Tuning an antibody against a Thermofilum DUF86 protein

The antibody covered a patch of helices and a connecting loop on its target, a DUF86 domain-containing protein from Thermofilum. On that surface, hydrophobic side chains lay among asparagines and acidic residues.

The target sequence was: MTSPGEPRINKEYVLSVVAEARDSISFVKKVSQKPFDSLSDAEKYAIRYHLIIIAEALASIALHLCRNMLSQRPETPSHAVRLLADNNIIPGEVAEDILRFLRMRNLLVHRYWTVDDRKIYENIKSDFNSIENFLEVVLEIVRGEI

The starting heavy and light variable domains were: VH: QVQLQHSGGGLEQPGGSLRISCAASGFTFSNYQFSWVRQAPGKGLQWVSTIWVPPSYTHYADSVRGRFTVSRDTSKNMVYLQMNSLRVEDTALYYCVKMQYKFEFWGQGTLVTVSS VL: DIQMTQSPATLSVSPGETVTLSCRASQSIFSYRAWYRHKAGQAPMILVSGTSTLGSGAPARFSGSGYGTEFTLTITSLQSEDFAVYYCLQQFSERQTFGQGTKVEVK

Structure prediction before any mutation:
């Protein structure tokens, strides 16, 4: 056996973070069935809040996988996502979509978003497809660790 | 020790079918994606197909899409390439590849010959 | 599909030399590429992937660089086992593509 020992993924942690992300994705999907112009301010704030939760979940998972599968400690979530793609755990296309989503999260935290809310709303479906693909890979990794 | 053992190669006629296989051992099978890469005589490497960690997540080169199907059987640690409607240009040495972090490993290859 | 174009097609060099191989993508692939060495009669060996990650078992004399569409593989102090064909592979798209190869041969 010349391989390193098996990765030490914290299954309960990862499963709970994936579940939280999926709950937030489901919420945003339900609310975003309306036209943007019919959203209340409360609904816009709730979407923003859940997008931040989703981004934090992705960041946490990516950092965890780099540490426990790749034995690397990237300093930022963006670096972690790039490392996962560089190591062929996810396709480069999926990684770049997740990186764009993480940058969007930074804008939500540091900027008033009234003008950009529509742009964010228009990109939700595409962003969620890549996020869901990533979460499926993570779940299969966790199952393989069992 | 990581091993990828090939089987199922051989001679077929154009229009025929053949299934080639790759038996994996020495690592946790379900953690990794697998690819098929081929090299025709006198030619370079050509990516054929990938099956990703989610088993429904599969992709194919244009030259084989609709004719080849990649699959895996986690209970047997096997990766398969089902090749239908074979053409002479499918003649090649076919490699099974484990293509994930630090553990990229290539099998020895199996020869598929398609001729009249 | 994304085309990967390697240059030169053939390179004649002496042992001990430092060589640089080039690969150009038909569109940006960011840093999502790998380099392989393929000796006749053996399976290909990964040398470099991603932003410069050395493959398992690859000698330290190999290094990769590049971003976007232009990529290089550098071999310092070329050894006898380095006379082989080298391939670049883009892994940005779900439909991966190899370059046509560069043959490195003894002068």
């Amino acid at each position: 056996m010349t391989s390193p020992g098996e990765p030490r993924i914290n299954k309960e942690y990862v499963l709970s973070v994936v579940a939280e992300a999926r709950d937030s994705i489901s919420f945003v999907k339900k609310v975003s069935q309306k036209p943007f112009d019919s959203l209340s301010d409360a609904e816009k704030y709730a979407i923003r809040y859940h997008l931040i939760i989703i981004a934090e979940a992705l960041a946490s998972i990516a950092l965890h996988l780099c540490r426990n599968m790749l034995s690397q400690r990237p300093e930022t979530p963006s670096h972690a996502v790039r490392l996962l793609a560089d190591n062929n755990i996810i396709p480069g296309e999926v990684a770049e979509d997740i990186l764009r989503f993480l940058r969007m999260r930074n804008l939500l935290v540091h900027r008033y978003w009234t003008v950009d809310d529509r742009k964010i709303y228009e990109n939700i479906k595409s962003d969620f497809n890549s996020i869901e693909n990533f979460l499926e890979v993570v779940l299969e990794i966790v199952r393989g660790e069992i | 020790q990581v091993q990828l053992q090939h089987s199922g190669g051989g001679l077929e006629q154009p229009g025929g079918s053949l299934r080639i296989s790759c038996a994996a051992s020495g690592f946790t099978f379900s953690n990794y994606q697998f690819s098929w890469v081929r090299q025709a005589p006198g030619k370079g490497l050509q990516w054929v197909s990938t099956i990703w960690v989610p088993p429904s997540y599969t992709h194919y080169a244009d030259s084989v899409r609709g004719r080849f199907t990649v699959s895996r059987d986690t209970s047997k640690n096997m990766v398969y390439l089902q090749m239908n409607s074979l053409r002479v240009e499918d003649t090649a040495l076919y490699y099974c590849v484990k293509m994930q972090y630090k553990f990229e490993f290539w099998g020895q290859g199996t020869l598929v010959t398609v001729s009249s | 599909d994304i085309q990967m174009t390697q240059s030169p097609a053939t390179l004649s060099v002496s042992p001990g030399e430092t060589v640089t191989l080039s690969c150009r993508a038909s569109q940006s692939i960011f840093s999502y590429r790998a380099w392989y060495r393929h000796k006749a009669g053996q399976a290909p060996m990964i040398l470099v992937s991603g932003t410069s990650t050395l493959g398992s078992g690859a000698p330290a004399r190999f290094s990769g660089s590049g971003y976007g569409t232009e990529f290089t593989l550098t071999i310092t102090s070329l050894q006898s086992e380095d006379f082989a064909v080298y391939y670049c592979l883009q892994q940005f798209s779900e439909r991966q593509t190899f370059g046509q190869g560069t043959k490195v041969e003894v002068k």

Every structure and outcome here came from computer prediction, with nothing measured at the bench. Residues are numbered sequentially along each chain, without an antibody scheme, and those marked heavy or light belong to the binder. Each step applied its swaps to the parent, the best design up to that point.

The first step, heavy F103L in CDR-H3, weakened the modelled interaction. The phenylalanine had no lasting contact with the target, yet the leucine variant could not be placed reliably. The ring may have supported its own loop, but the contacts offered no explanation.

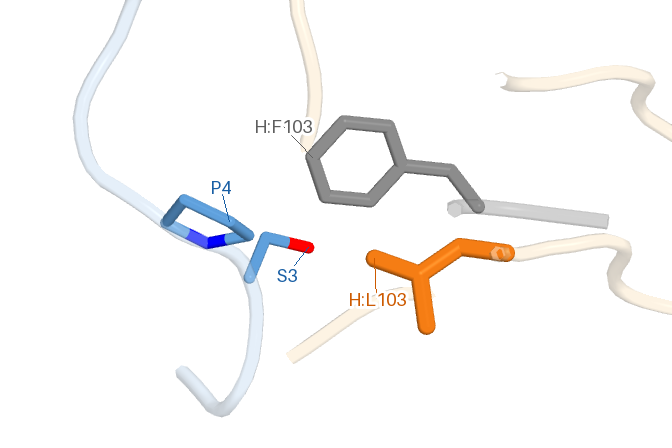
Heavy F103L is overlaid on the parent's pose near target S3 and P4, with the old side chain gray, the new one orange and target residues blue. Only one of the repeated predictions is pictured each time, with dashes for its possible hydrogen bonds; a bond that most other predictions lack is treated as absent in the text.

Heavy W52F in CDR-H2, paired with light F30Y in CDR-L1, was predicted to be very harmful. The tryptophan had rested on target I90 and P91, and the phenylalanine against target E96. One ring shrank and the other gained a hydroxyl, with no dependable pose to show which mattered.

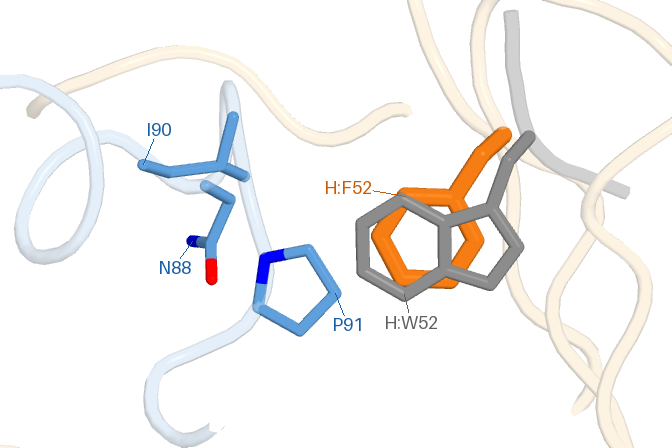
Heavy W52F is shown with target N88, I90 and P91.

With heavy W52F joined instead by light S93R in CDR-L3, the modelled interaction got weaker. The serine had only grazed target E93, and the pose was too uncertain to show any salt bridge from arginine. The shared swap suggested that the target's loop preferred tryptophan's broad face, though it was never tested alone.

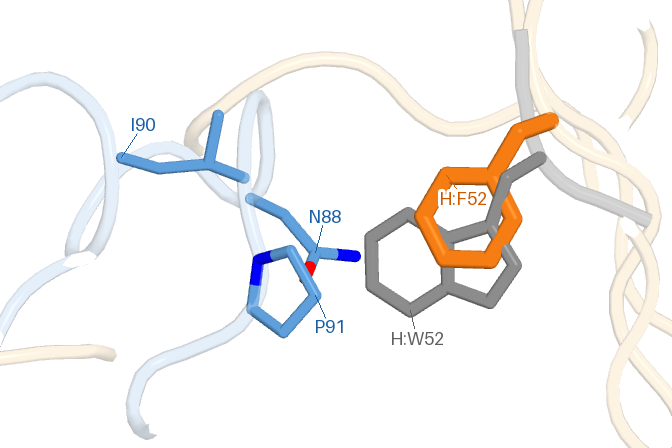
Heavy W52F is overlaid on the parent's pose beside target N88, I90 and P91.

Heavy V53A, alone in CDR-H2, made the modelled interaction much weaker. Valine had merely brushed target E140 and I141, which hardly explained why trimming it left no trustworthy pose. The starting design remained the parent.

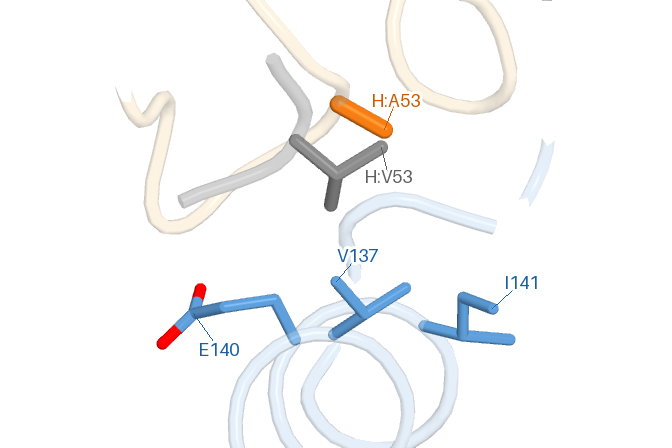
Heavy V53A appears with target V137, E140 and I141.

Heavy P54A in CDR-H2 and heavy Y101L in CDR-H3 were together predicted to be helpful. Alanine kept proline's contacts with target V137 and E140, while leucine lay against target D86 where tyrosine had met N87. A freer backbone or a smaller side chain may have eased the fit. Both swaps were carried forward.

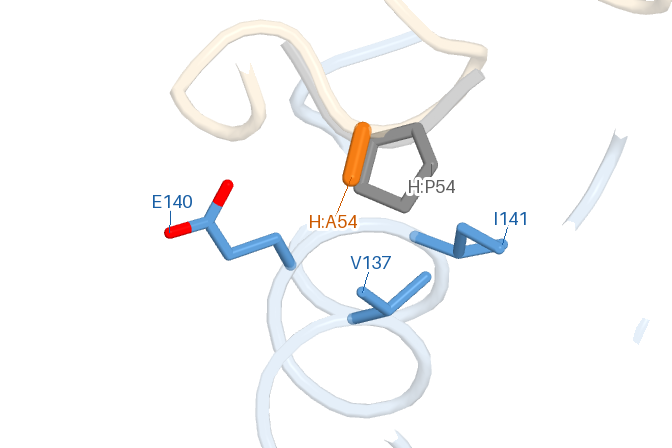
Heavy P54A is shown near target V137, E140 and I141, with the old binder overlaid on the new pose.

The modelled interaction weakened sharply with heavy V53Q and light F92L. In this parent, the valine nestled among target M69, I141 and I146, a greasy setting for a polar amide. The CDR-L3 phenylalanine covered target G92, E93 and E96, while its backbone hydrogen-bonded to G92 and E93. Leucine could make those bonds in principle, but lacked the flat ring. No reliable pose emerged, and both swaps were dropped.

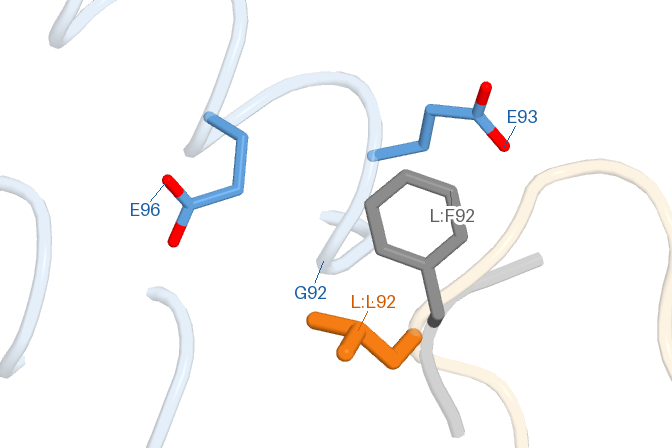
Light F92L is drawn with target G92, E93 and E96.

Heavy A54F with light F30N was predicted to do great harm. A bulky ring may have crowded target V137 and E140, where alanine had fitted, and asparagine offered less surface to target E96 than phenylalanine. The variant's placement was uncertain, so both remained inferences.

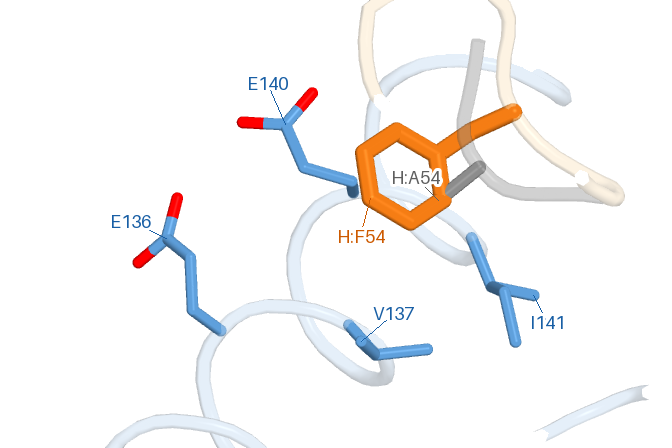
Heavy A54F is shown among target E136, V137, E140 and I141.

Combining heavy L101I with light Y32K left the modelled interaction far weaker. The CDR-L1 tyrosine had lain across target A85, G92 and E96 and hydrogen-bonded to E96. Lysine offered a complementary charge but gave up the ring, while isoleucine moved the branch of the side chain touching target D86. Either could have been responsible, and no credible pose was found.

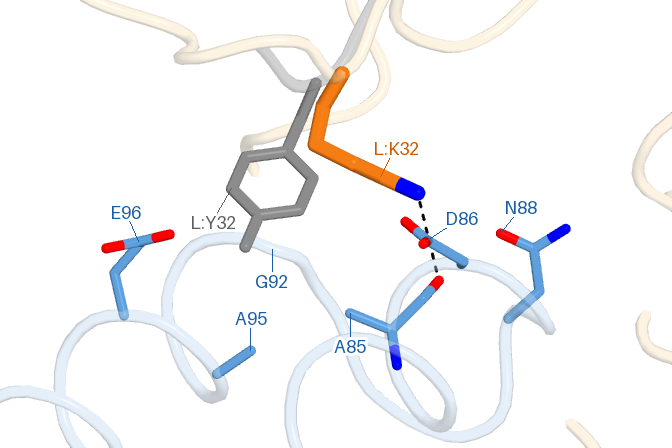
Light Y32K appears with target residues including A85, G92 and E96.

Light Q91K and light E94S, both in CDR-L3, strengthened the modelled interaction. Glutamine had only skimmed target N88 and G92, whereas the lysine's backbone hydrogen-bonded to that of G92. Serine kept glutamate's contact with target P91 and made a backbone hydrogen bond to target E93. The more positive loop plausibly suited this acidic stretch, although heavy Q33 lost its hydrogen bond to target N88. This became the parent.

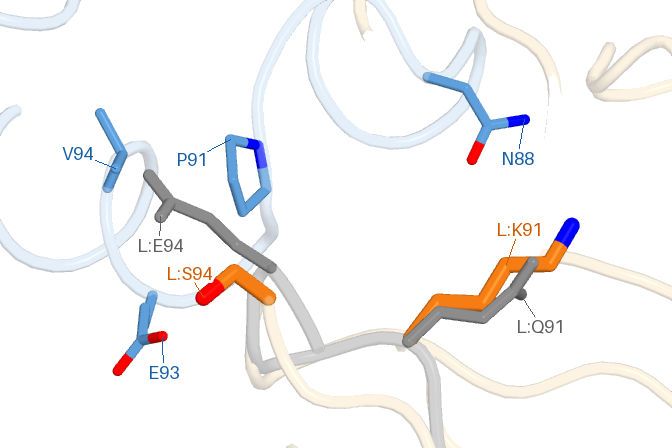
Light E94S and Q91K are shown with target N88, P91, E93 and V94.

Heavy V53K with light S93N was predicted to be harmful. Lysine still touched target I141, and asparagine met target E93 more fully than serine had. But the binder shifted, costing heavy P55 and S56 their hold on target E140, and heavy Y57 its contact with target P91. Those losses apparently outweighed the local gain.

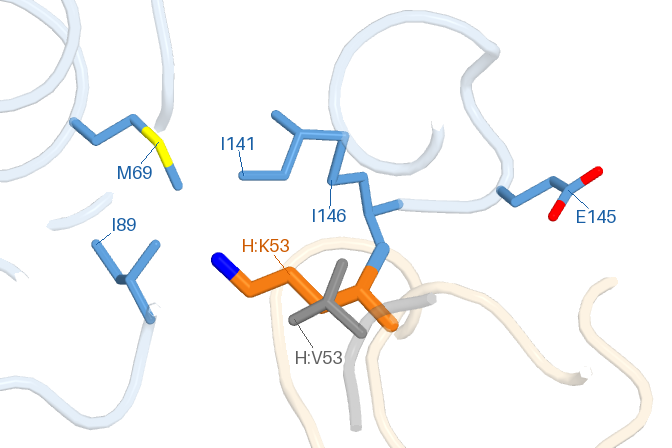
Heavy V53K is drawn with target residues including M69, I141 and I146.

After heavy Y32L, a single swap in CDR-H1, the modelled interaction got much stronger. Tyrosine had found no steady partner, but leucine settled against target I146. Heavy F29 also reached I146, heavy V53 gained target V137, and heavy A54 gained target E136, while some contacts with target N88 and E140 disappeared. The smaller, nonpolar side chain seemed to let its neighbors seat better, and it was kept.

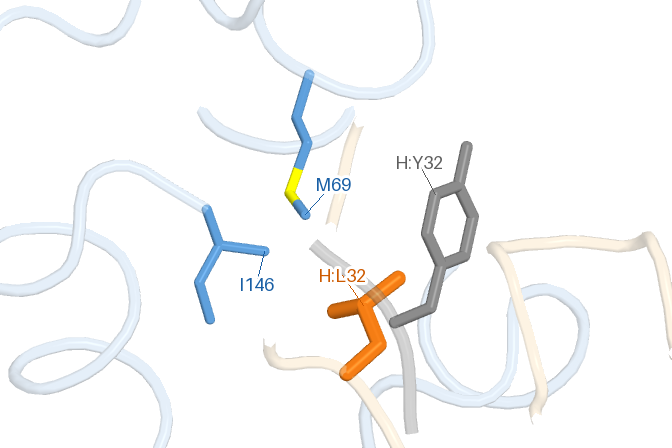
Heavy Y32L is shown beside target M69 and I146.

Heavy F29Y plus light F92Y was predicted to be harmless, leaving things about level. Heavy F29 had touched target P7, M69 and I146; tyrosine kept M69 and hydrogen-bonded to its backbone. Light Y92 covered the same residues as the phenylalanine. Lost hydrophobic contacts at heavy L32 and V53 may have offset the added hydrogen bonding, and the parent stayed.

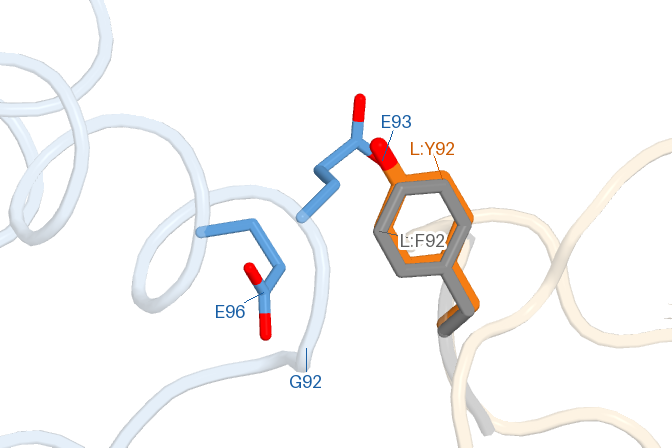
Light F92Y appears with target G92, E93 and E96.

Heavy Y57M in CDR-H2, together with light S94G, greatly weakened the modelled interaction. Tyrosine had spanned target P91 and N133, whereas methionine held only P91. Serine's hydrogen bonds to target E93 gave way to a glancing touch from glycine, which may also have loosened the loop. The binder moved, and heavy L32 and V53 lost target I146.

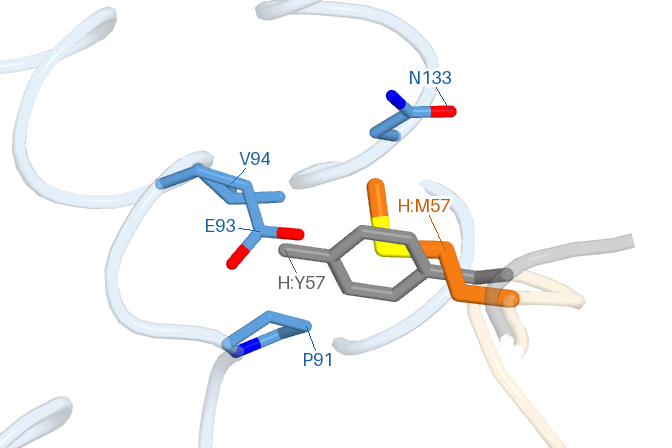
Heavy Y57M is shown near target P91, E93, V94 and N133, with the old binder overlaid on the new pose.

Heavy V53A with light F30Y was predicted to be helpful, and both were kept. Valine had contacted target V137, E140, I141 and I146; alanine retained only I141, while the new tyrosine stayed on target E96. Nearby, heavy L32 moved from target I146 to I141, heavy Y57 reached target V137, and heavy N31 hydrogen-bonded to the backbone of target E140, though bonds to target E136 and D86 were lost. Both swaps had appeared in earlier losses, the alanine by itself, so their value apparently depended on the surrounding residues.

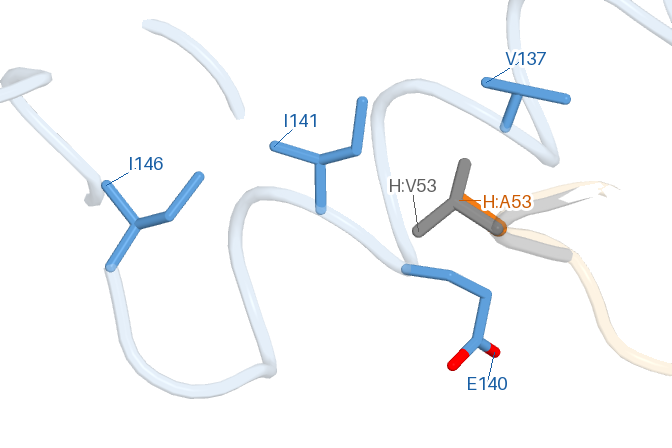
Heavy V53A is drawn with target V137, E140, I141 and I146.

That design was the best overall, with a confidently modelled interface and a predicted interaction far stronger than at the start. It carried heavy Y32L, V53A, P54A and Y101L, and light F30Y, Q91K and E94S.

Its sequence was: VH: QVQLQHSGGGLEQPGGSLRISCAASGFTFSNLQFSWVRQAPGKGLQWVSTIWAAPSYTHYADSVRGRFTVSRDTSKNMVYLQMNSLRVEDTALYYCVKMQLKFEFWGQGTLVTVSS VL: DIQMTQSPATLSVSPGETVTLSCRASQSIYSYRAWYRHKAGQAPMILVSGTSTLGSGAPARFSGSGYGTEFTLTITSLQSEDFAVYYCLQKFSSRQTFGQGTKVEVK

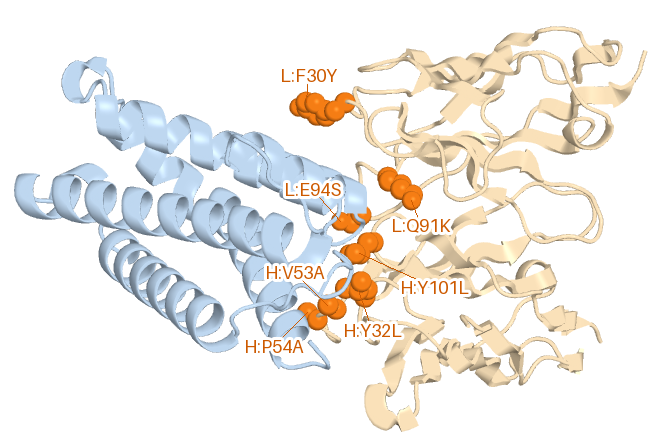
The final complex is shown with the target pale blue, the binder pale orange and side chains that differ from the start as orange spheres.

Taken together, the predictions favored nonpolar side chains against target M69, L70, I141 and I146, supplied by heavy F29, L32 and L101, with the clearest evidence for L32. Beside the helix bearing target V137, they favored alanine at heavy 54, and at heavy 53 only in the later setting. Aromatic rings carried much of the rest: heavy W52 and Y57 over target P91, and light Y30, Y32 and F92 around target E96. Light K91 and S94 supplied hydrogen bonds along target N88, G92 and E93 without adding negative charge. Mostly on the evidence of paired swaps, the predictions argued against shrinking or removing those rings, bulk at heavy 54, long polar side chains at heavy 53, and glutamate or glycine at light 94. They also favored keeping heavy F103, even though it made no steady contact with the target.